# Reshaping an antibody against a DUF306 protein

The target was a DUF306 domain-containing protein from Cereibacter changlensis: MTGMPYPKSVSVIRGEERLTGCGGDPLSLLQGDWQVTRLEGMPSSGLTLEVAGDRLAGRSACNRYTTALTLTGETLTVAAPAATRMACPAAAMQTEAAFSALLGRVSGFDLGSDGALLLLGEGKELLRATR

The starting binder was an antibody Fv: VH: QVQLQETGGGLVQPGGSMKISCVTSGFTFSDYNMSWVRQSPGKGLEWVAEILIKELDYTTYYAPSVKGRFTVSRDDSQNMVYLQMNNLRAEDTGIYYCAQGGETGLYIQYWGQGTTVTVSS VL: DIVLTQTPLTLPVSPGQRATISCRASQSSIYFGKNTLNWYQQKPGQPPKLLVHAATTLASGVPARFSGSGSGTDFTLTIHPVEPEDFATYYCQQLYGGFLTFGGGTKLEIK

Predicted structure:
């Protein structure tokens, strides 16, 4: 089970603590404005994650997007976003395509020791962001 | 049930102005992008304008044929979308449909019955 | 400028036969992993109705005799078998760069 941080620093170990027994709202750890610095290990720019409540919004290269976050147990799901649809320069279009494909693969999150946000899926880090 | 009802069509002279409206019900209006699409006899469908949701800053898009002459707007508190049409031309004649965008805004999910705009001397 | 070219303009078929309608886009369009090519049916005196979105996904309530296929710039709507209620005009539509563009339509007629 990919671990998800909880606001009161209670780590959930598989089979020993129930998700519903953790204190606070786990989405509170995601709140705020994040700059995406890596996509699947590659440096990136022009991508933001702006989290307010259960809403995720931001810039996807030259477009803006909005979507919903759903946390069921320890599984984080990102809904298919609504977005503006400007035609971007070719490099920005590639960044947007990679980001959009990645969001559909997200299943969890974590915080790094440096305070970075990690979006997780398929047993690995998909995206890293800082604030 | 989703309902989209257009009003305000009619006869107008070339160079004149007209505002058409669409009242909606049966869905959370503020969650969906809204479009105007027109159709003339013997012609196909022509998208006219779109207005996005508040979370996307009410961004508007216009077909080149109407840009600068038409203004789309919405009132989320009244579940209404509007199209202000200025400097009307004969080629603007047609049935104007109010259209609800799908969940992602990548398609049109529901269409109204349309209101007819006739631009003629 | 985005152009959608539908062929044929008019397609005569008999009930029970297969109808194949083509749409060619001047530009490929995918947003957030979804193709933006859609299909609509319009019967006389009625507004259009969504049949297919994302090139291949049937809208709710659309019979399985309809199918969408294709990718990139070449797309097909197939009706098999054609039923009497399917005689109508069919439009493809694409979203790109903020613009929604419709094809010219294909009128499915009784043979």
């Amino acid at each position: 089970m990919t671990g998800m941080p909880y606001p009161k620093s209670v780590s959930v170990i598989r089979g020993e603590e129930r998700l519903t027994g953790c204190g606070g709202d786990p989405l509170s750890l995601l709140q705020g404005d994040w700059q995406v610095t890596r996509l699947e290990g590659m440096p990136s720019s022009g991508l933001t994650l702006e989290v307010a409540g259960d809403r995720l919004a931001g810039r996807s290269a030259c477009n803006r997007y909005t979507t919903a976050l759903t946390l069921t147990g320890e599984t984080l799901t990102v809904a298919a976003p609504a977005a503006t649809r400007m035609a971007c320069p070719a490099a920005a279009m590639q960044t947007e395509a990679a980001f959009s494909a990645l969001l559909g693969r997200v299943s969890g999150f974590d915080l790094g020791s440096d305070g970075a946000l990690l979006l997780l899926g398929e047993g690995k880090e998909l995206l890293r962001a800082t604030r | 049930q989703v309902q989209l009802q257009e009003t305000g069509g009619g006869l107008v002279q070339p160079g004149g102005s007209m505002k058409i409206s669409c009242v909606t019900s049966g869905f959370t209006f503020s969650d969906y992008n809204m479009s105007w699409v027109r159709q003339s006899p013997g012609k196909g469908l022509e998208w006219v304008a779109e207005i996005l949701i508040k979370e996307l800053d009410y961004t508007t898009y216009y077909a080149p044929s109407v840009k600068g002459r038409f203004t789309v707007s919405r009132d989320d508190s009244q579940n209404m979308v509007y199209l202000q049409m200025n400097n009307l031309r004969a080629e603007d004649t047609g049935i104007y449909y109010c259209a609800q965008g799908g969940e992602t805004g990548l398609y049109i999910q529901y269409w109204g019955q349309g209101t007819t705009v006739t631009v003629s001397s | 400028d985005i152009v959608l070219t539908q062929t044929p303009l008019t397609l005569p078929v008999s009930p029970g036969q297969r109808a194949t309608i083509s749409c060619r886009a001047s530009q490929s369009s995918i947003y957030f992993g979804k193709n933006t090519l859609n299909w609509y049916q319009q019967k006389p005196g009625q507004p259009p109705k969504l049949l297919v979105h994302a090139a291949t996904t049937l809208a709710s309530g659309v019979p399985a005799r309809f199918s969408g296929s294709g990718s990139g710039t070449d797309f097909t709507l197939t009706i098999h078998p054609v039923e009497p209620e399917d005689f109508a005009t069919y439009y493809c539509q694409q979203l790109y760069g903020g613009f929604l563009t419709f094809g010219g339509g294909t009128k499915l007629e009784i043979k």

The site centered on the target's loop from A80 to A87, flanked by the strand R64 to T66 and a helix carrying S100. Target R85 formed a salt bridge with VH E50 and lay against VL L95, while its backbone hydrogen-bonded to VH Y61, VL Y31 and VL G98. VH L56 spanned strand and loop, and VL F32 reached the helix.

Binder residues carry VH or VL, all others belong to the target, and numbering runs sequentially along each chain. Every structure and binding outcome here came from computation, not measurement.

## 1. VH T59W, VH G105Y and VL G98F

The first candidate combined VH T59W, VH G105Y and VL G98F, and predicted binding was sharply reduced. VH T59 had rested on T84, VH G105 had grazed R85, and VL G98 had bonded to R85 backbone to backbone. With aromatic rings at all three positions, no reliable complex emerged. Crowding was a plausible cause, though no single substitution could be blamed. The starting design remained the parent.

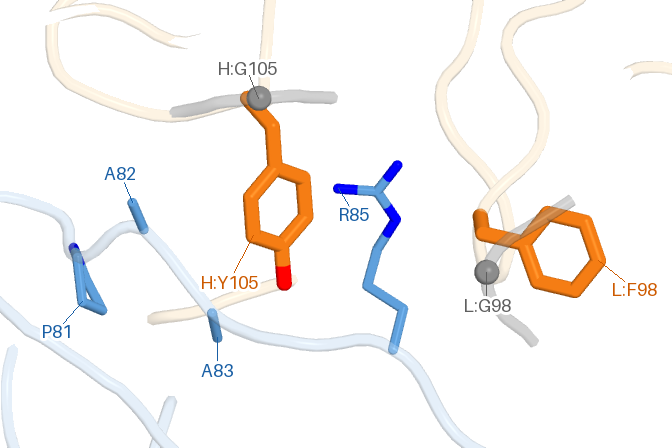
VH G105Y and VL G98F near P81, A82, A83 and R85, with old side chains gray, new ones orange and target residues blue. The close-ups each come from a single predicted structure, whose polar contacts are dashed; the text follows the consensus of the predictions, so the two can differ.

## 2. VL G97I and VL L100I

With VL G97I and VL L100I, both in CDR-L3, computed binding went up. VL G97 had only skimmed the target loop, whereas VL I97 lay against M86 and A87 and made a backbone hydrogen bond to R85. VL I100 gave up the leucine's faint touch on R85. Elsewhere, VH T104 met A80, and VL F32 gained packing against L103 and a backbone hydrogen bond to S100.

Covering nonpolar M86 and A87 may have helped, but the substitutions were not separated. Both went into the new parent.

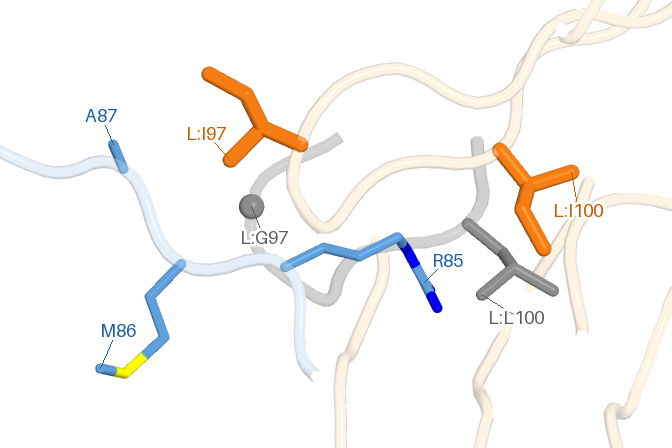
VL G97I and VL L100I beside R85, M86 and A87.

## 3. VH L52M, VH L56R and VL I97N

Next came VH L52M, VH L56R and VL I97N, which together ranked far worse. In the parent, VH L52 covered T84, VH L56 nestled among R64, Y65, T66, A82 and A83, and VL I97 covered M86 and A87. The candidate could not be placed with confidence and was dropped. A positive charge near R64, or lost hydrophobic packing, might have been responsible.

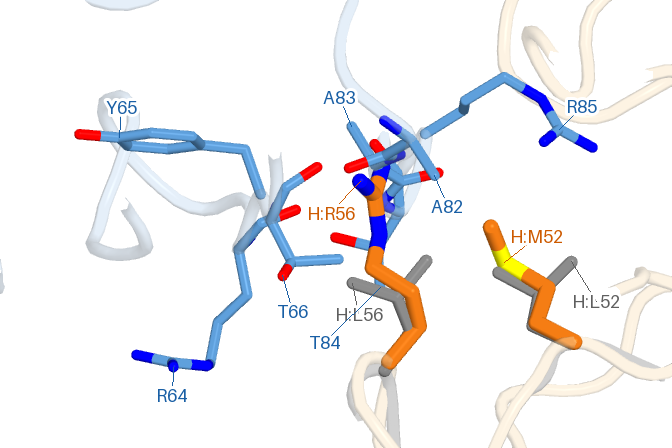
VH L56R and VH L52M, laid onto the parent's pose, near R64 to T66 and A82 to R85.

## 4. VL Y31A

VL Y31A came out behind in the prediction and was not kept. In this parent the tyrosine only brushed S100, and alanine found no lasting contact. Next door, however, VL F32 lost its hydrogen bond to S100 and its contact with L103, suggesting that the tyrosine had helped position CDR-L1.

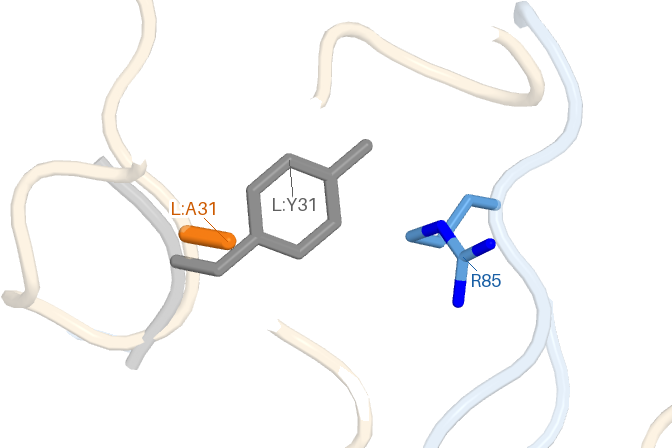
VL Y31A with target R85.

## 5. VL F32L and VL G33K

Pairing VL F32L with VL G33K reduced predicted binding. VL F32 had linked loop and helix through P81, S100 and L103. The leucine instead met E96, A97 and S100, without the backbone hydrogen bond. VL G33 had grazed S100 and A101, while the lysine grazed A97. CDR-L1 appeared to have shifted along the helix, and the parent stayed.

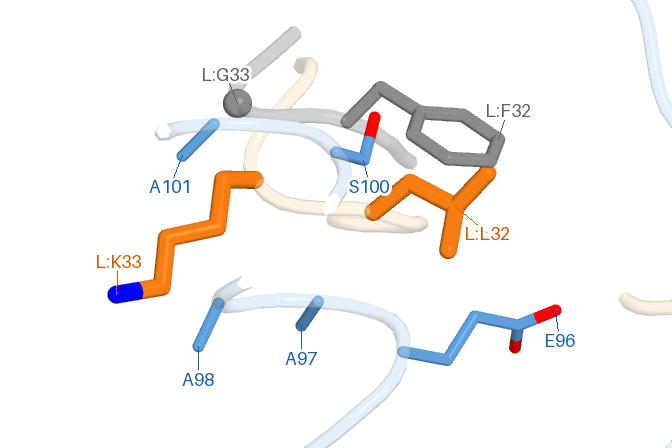
VL F32L and VL G33K near E96, A97, S100 and A101, with the parent laid onto the new pose.

## 6. VH L56F

Computed binding went down with VH L56F. The ring kept most of leucine's partners but traded T66 for T84. VH T59 lost its own contact with T84, while VH E55 gained hydrogen bonds to R64 and T66. Added bonds, then, did not guarantee a gain. Leucine, which was retained, probably fitted better between strand and loop.

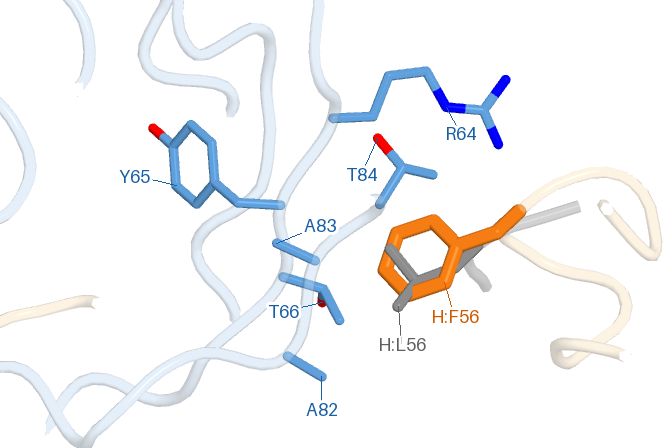
VH L56F among R64 to T66 and A82 to T84.

## 7. VL I97V

VL I97V left predicted binding essentially unchanged. Valine preserved both the backbone hydrogen bond to R85 and the packing against M86 and A87, so isoleucine's extra carbon seemed dispensable. The parent kept isoleucine.

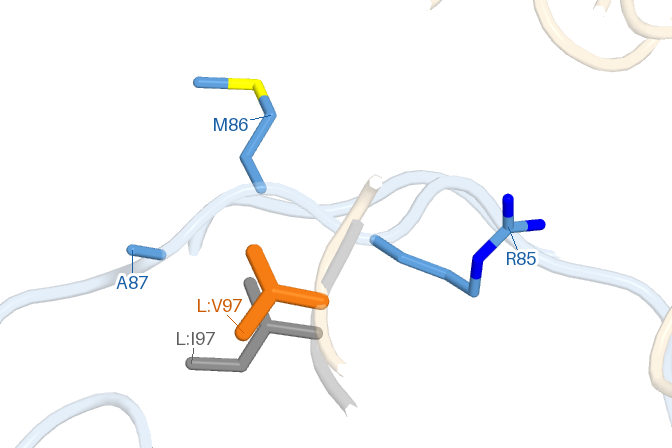
VL I97V beside R85, M86 and A87.

## 8. VH N33F

VH N33F, in CDR-H1, improved predicted binding. The asparagine had made no consistent contact, but phenylalanine reached A82. An alanine's methyl group offers a small nonpolar surface, and covering it with a ring likely explained the gain. This candidate became the parent.

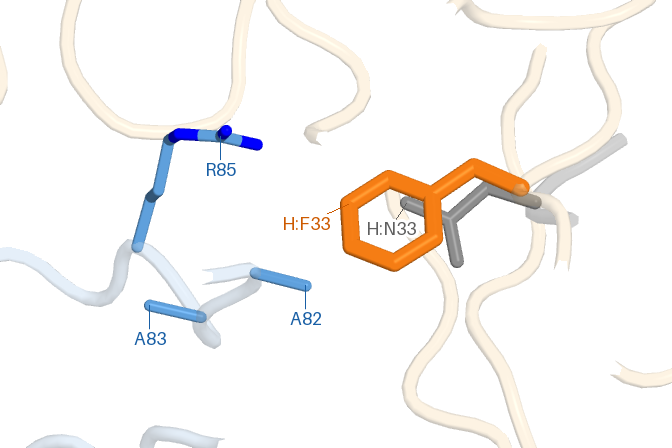
VH N33F near A82, A83 and R85.

## 9. VH F33L

At the same position, VH F33L ranked far worse. Leucine only skimmed A82 and R85, and a new contact between VL Y31 and R85 did not compensate. Hydrophobicity alone was apparently insufficient without the ring's reach or flat shape. Phenylalanine stayed.

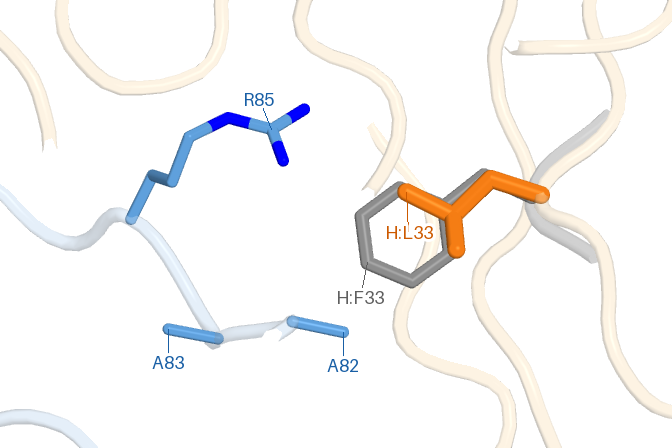
VH F33L near A82, A83 and R85.

## 10. VL G33L and VL L95Y

The candidate with VL G33L and VL L95Y finished about level in the prediction. VL L33 settled against A101 and G104, where glycine had just brushed A101, and VL Y95 lay against R85 as leucine had. The added helix contact brought no net gain in this pairing, and neither substitution was carried forward.

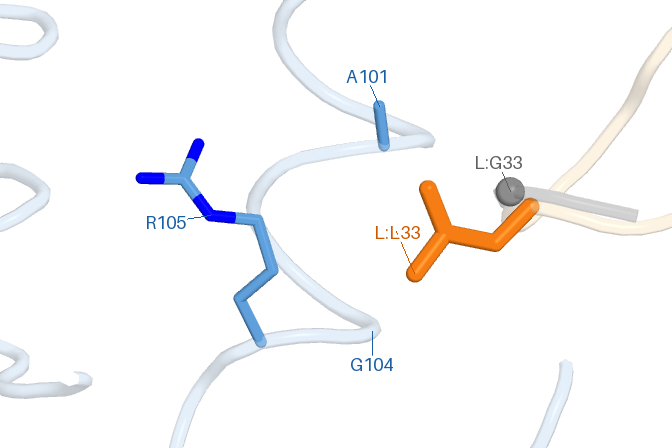
VL G33L near A101, G104 and R105.

## 11. VL Y31L

VL Y31L lowered computed binding. The tyrosine, which in this parent rested on A83, gave way to a leucine against R85, and VH T59 lost T84. With alanine and leucine both falling short, the position seemed to favor tyrosine's ring or hydroxyl. The parent stood.

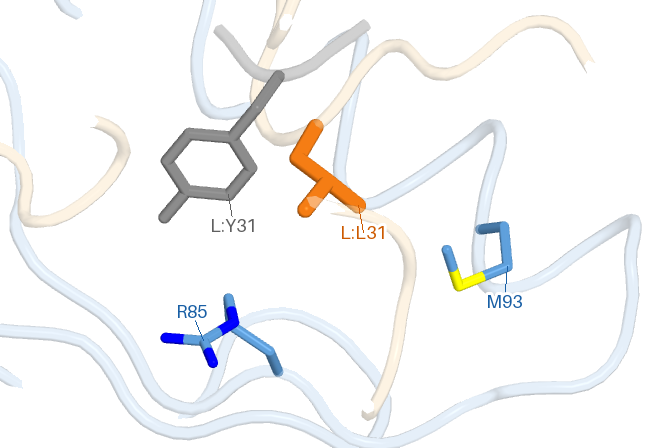
VL Y31L near R85 and M93, with the parent laid onto the new pose.

## 12. VL G98Q

VL G98Q came out ahead in the prediction and became the parent. Glutamine made the same backbone-to-backbone hydrogen bond with R85 as glycine, so the contacts did not explain the gain. The result did show that this position could accept a side chain.

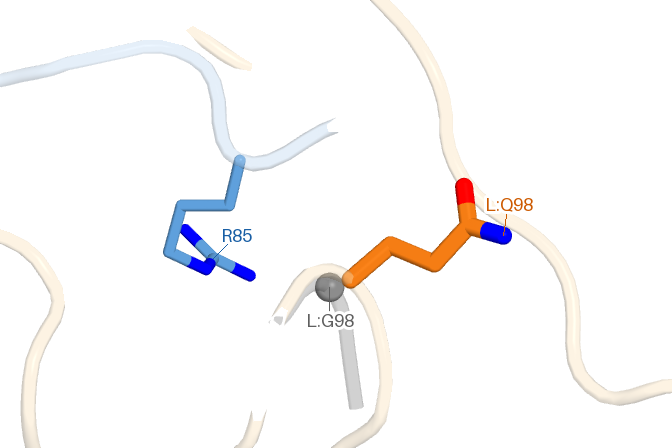
VL G98Q beside target R85.

## 13. VH G102S, VL F32G and VL N35Y

Together, VH G102S, VL F32G and VL N35Y improved predicted binding. Removing the VL F32 ring gave up its packing against P81, S100 and L103, but the glycine made a backbone hydrogen bond to S100, and VL Y31 settled against that serine. The other two positions had no persistent target contact before or after.

Glycine may have let CDR-L1 approach the helix differently, although the credit could not be divided. All three were carried forward.

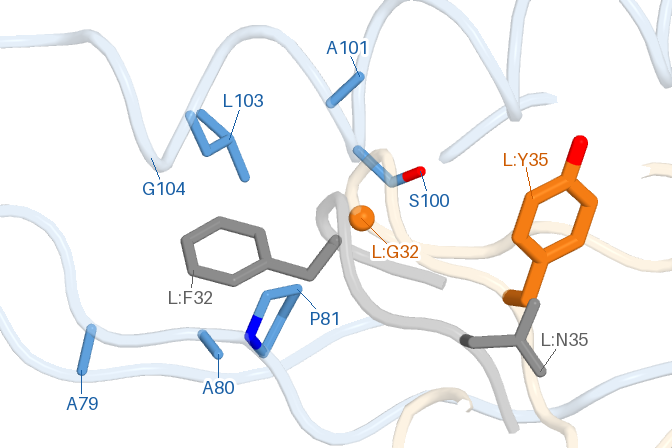
VL F32G and VL N35Y near A80, P81, S100, A101 and L103.

## 14. VH F33A, VH E55T and VH E103F

With VH F33A, VH E55T and VH E103F, the candidate ranked worse and was set aside. VH A33 lost the contact with A82, and VH T55 scarcely reached T66, where glutamate had packed. VH F103 covered P81 and A82, replacing a glutamate that had grazed A82, while VL Y31 lost P81. Removing the VH F33 ring was a likely cost, given candidate 9, but was not isolated here.

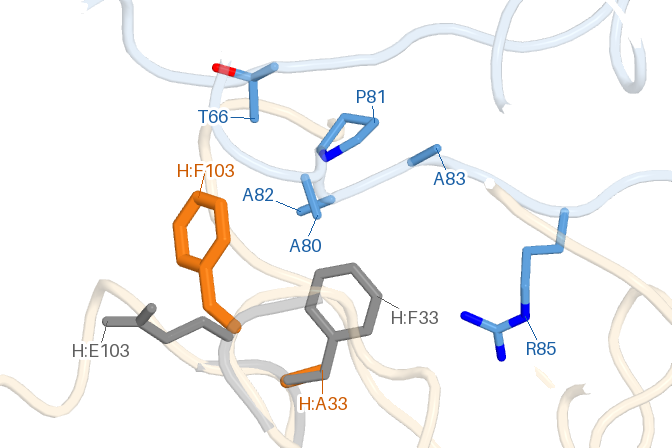
VH E103F and VH F33A near T66, A80 to A83 and R85.

## What the predictions favored

The best design was candidate 13, which had a confidently modelled interface and ranked far above the start in predicted binding. It carried VH N33F and VH G102S, with VL F32G, VL N35Y, VL G97I, VL G98Q and VL L100I.

Its sequence was: VH: QVQLQETGGGLVQPGGSMKISCVTSGFTFSDYFMSWVRQSPGKGLEWVAEILIKELDYTTYYAPSVKGRFTVSRDDSQNMVYLQMNNLRAEDTGIYYCAQGSETGLYIQYWGQGTTVTVSS VL: DIVLTQTPLTLPVSPGQRATISCRASQSSIYGGKYTLNWYQQKPGQPPKLLVHAATTLASGVPARFSGSGSGTDFTLTIHPVEPEDFATYYCQQLYIQFITFGGGTKLEIK

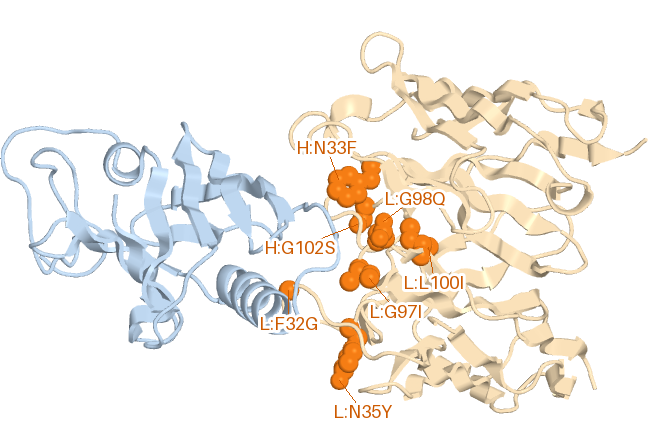
The whole final complex, with the target pale blue, the binder pale orange and side chains that differ from the start as orange spheres.

So what did this target want? The favored design surrounded R85 with an acid at VH E50, packing from VL L95, and backbone-mediated hydrogen bonds with VH Y61, VL I97 and VL Q98. VH E50 and VH Y61 were never varied, so their importance was inferred from contacts alone.

Around that center, the predictions favored nonpolar side chains of particular shapes: a ring at VH 33 over A82, leucine at VH 56 between strand and loop, and isoleucine or valine at VL 97 beside A87. Toward the helix, they favored tyrosine at VL 31 and, as part of a combined change, glycine at VL 32 bonding to S100. Glutamine outranked glycine at VL 98.

They disfavored shrinking the rings at VH 33 or VL 31 and putting phenylalanine at VH 56. Among combined changes, the ones most to avoid placed several bulky aromatics around T84 and R85, or brought charged and polar side chains into the hydrophobic contacts.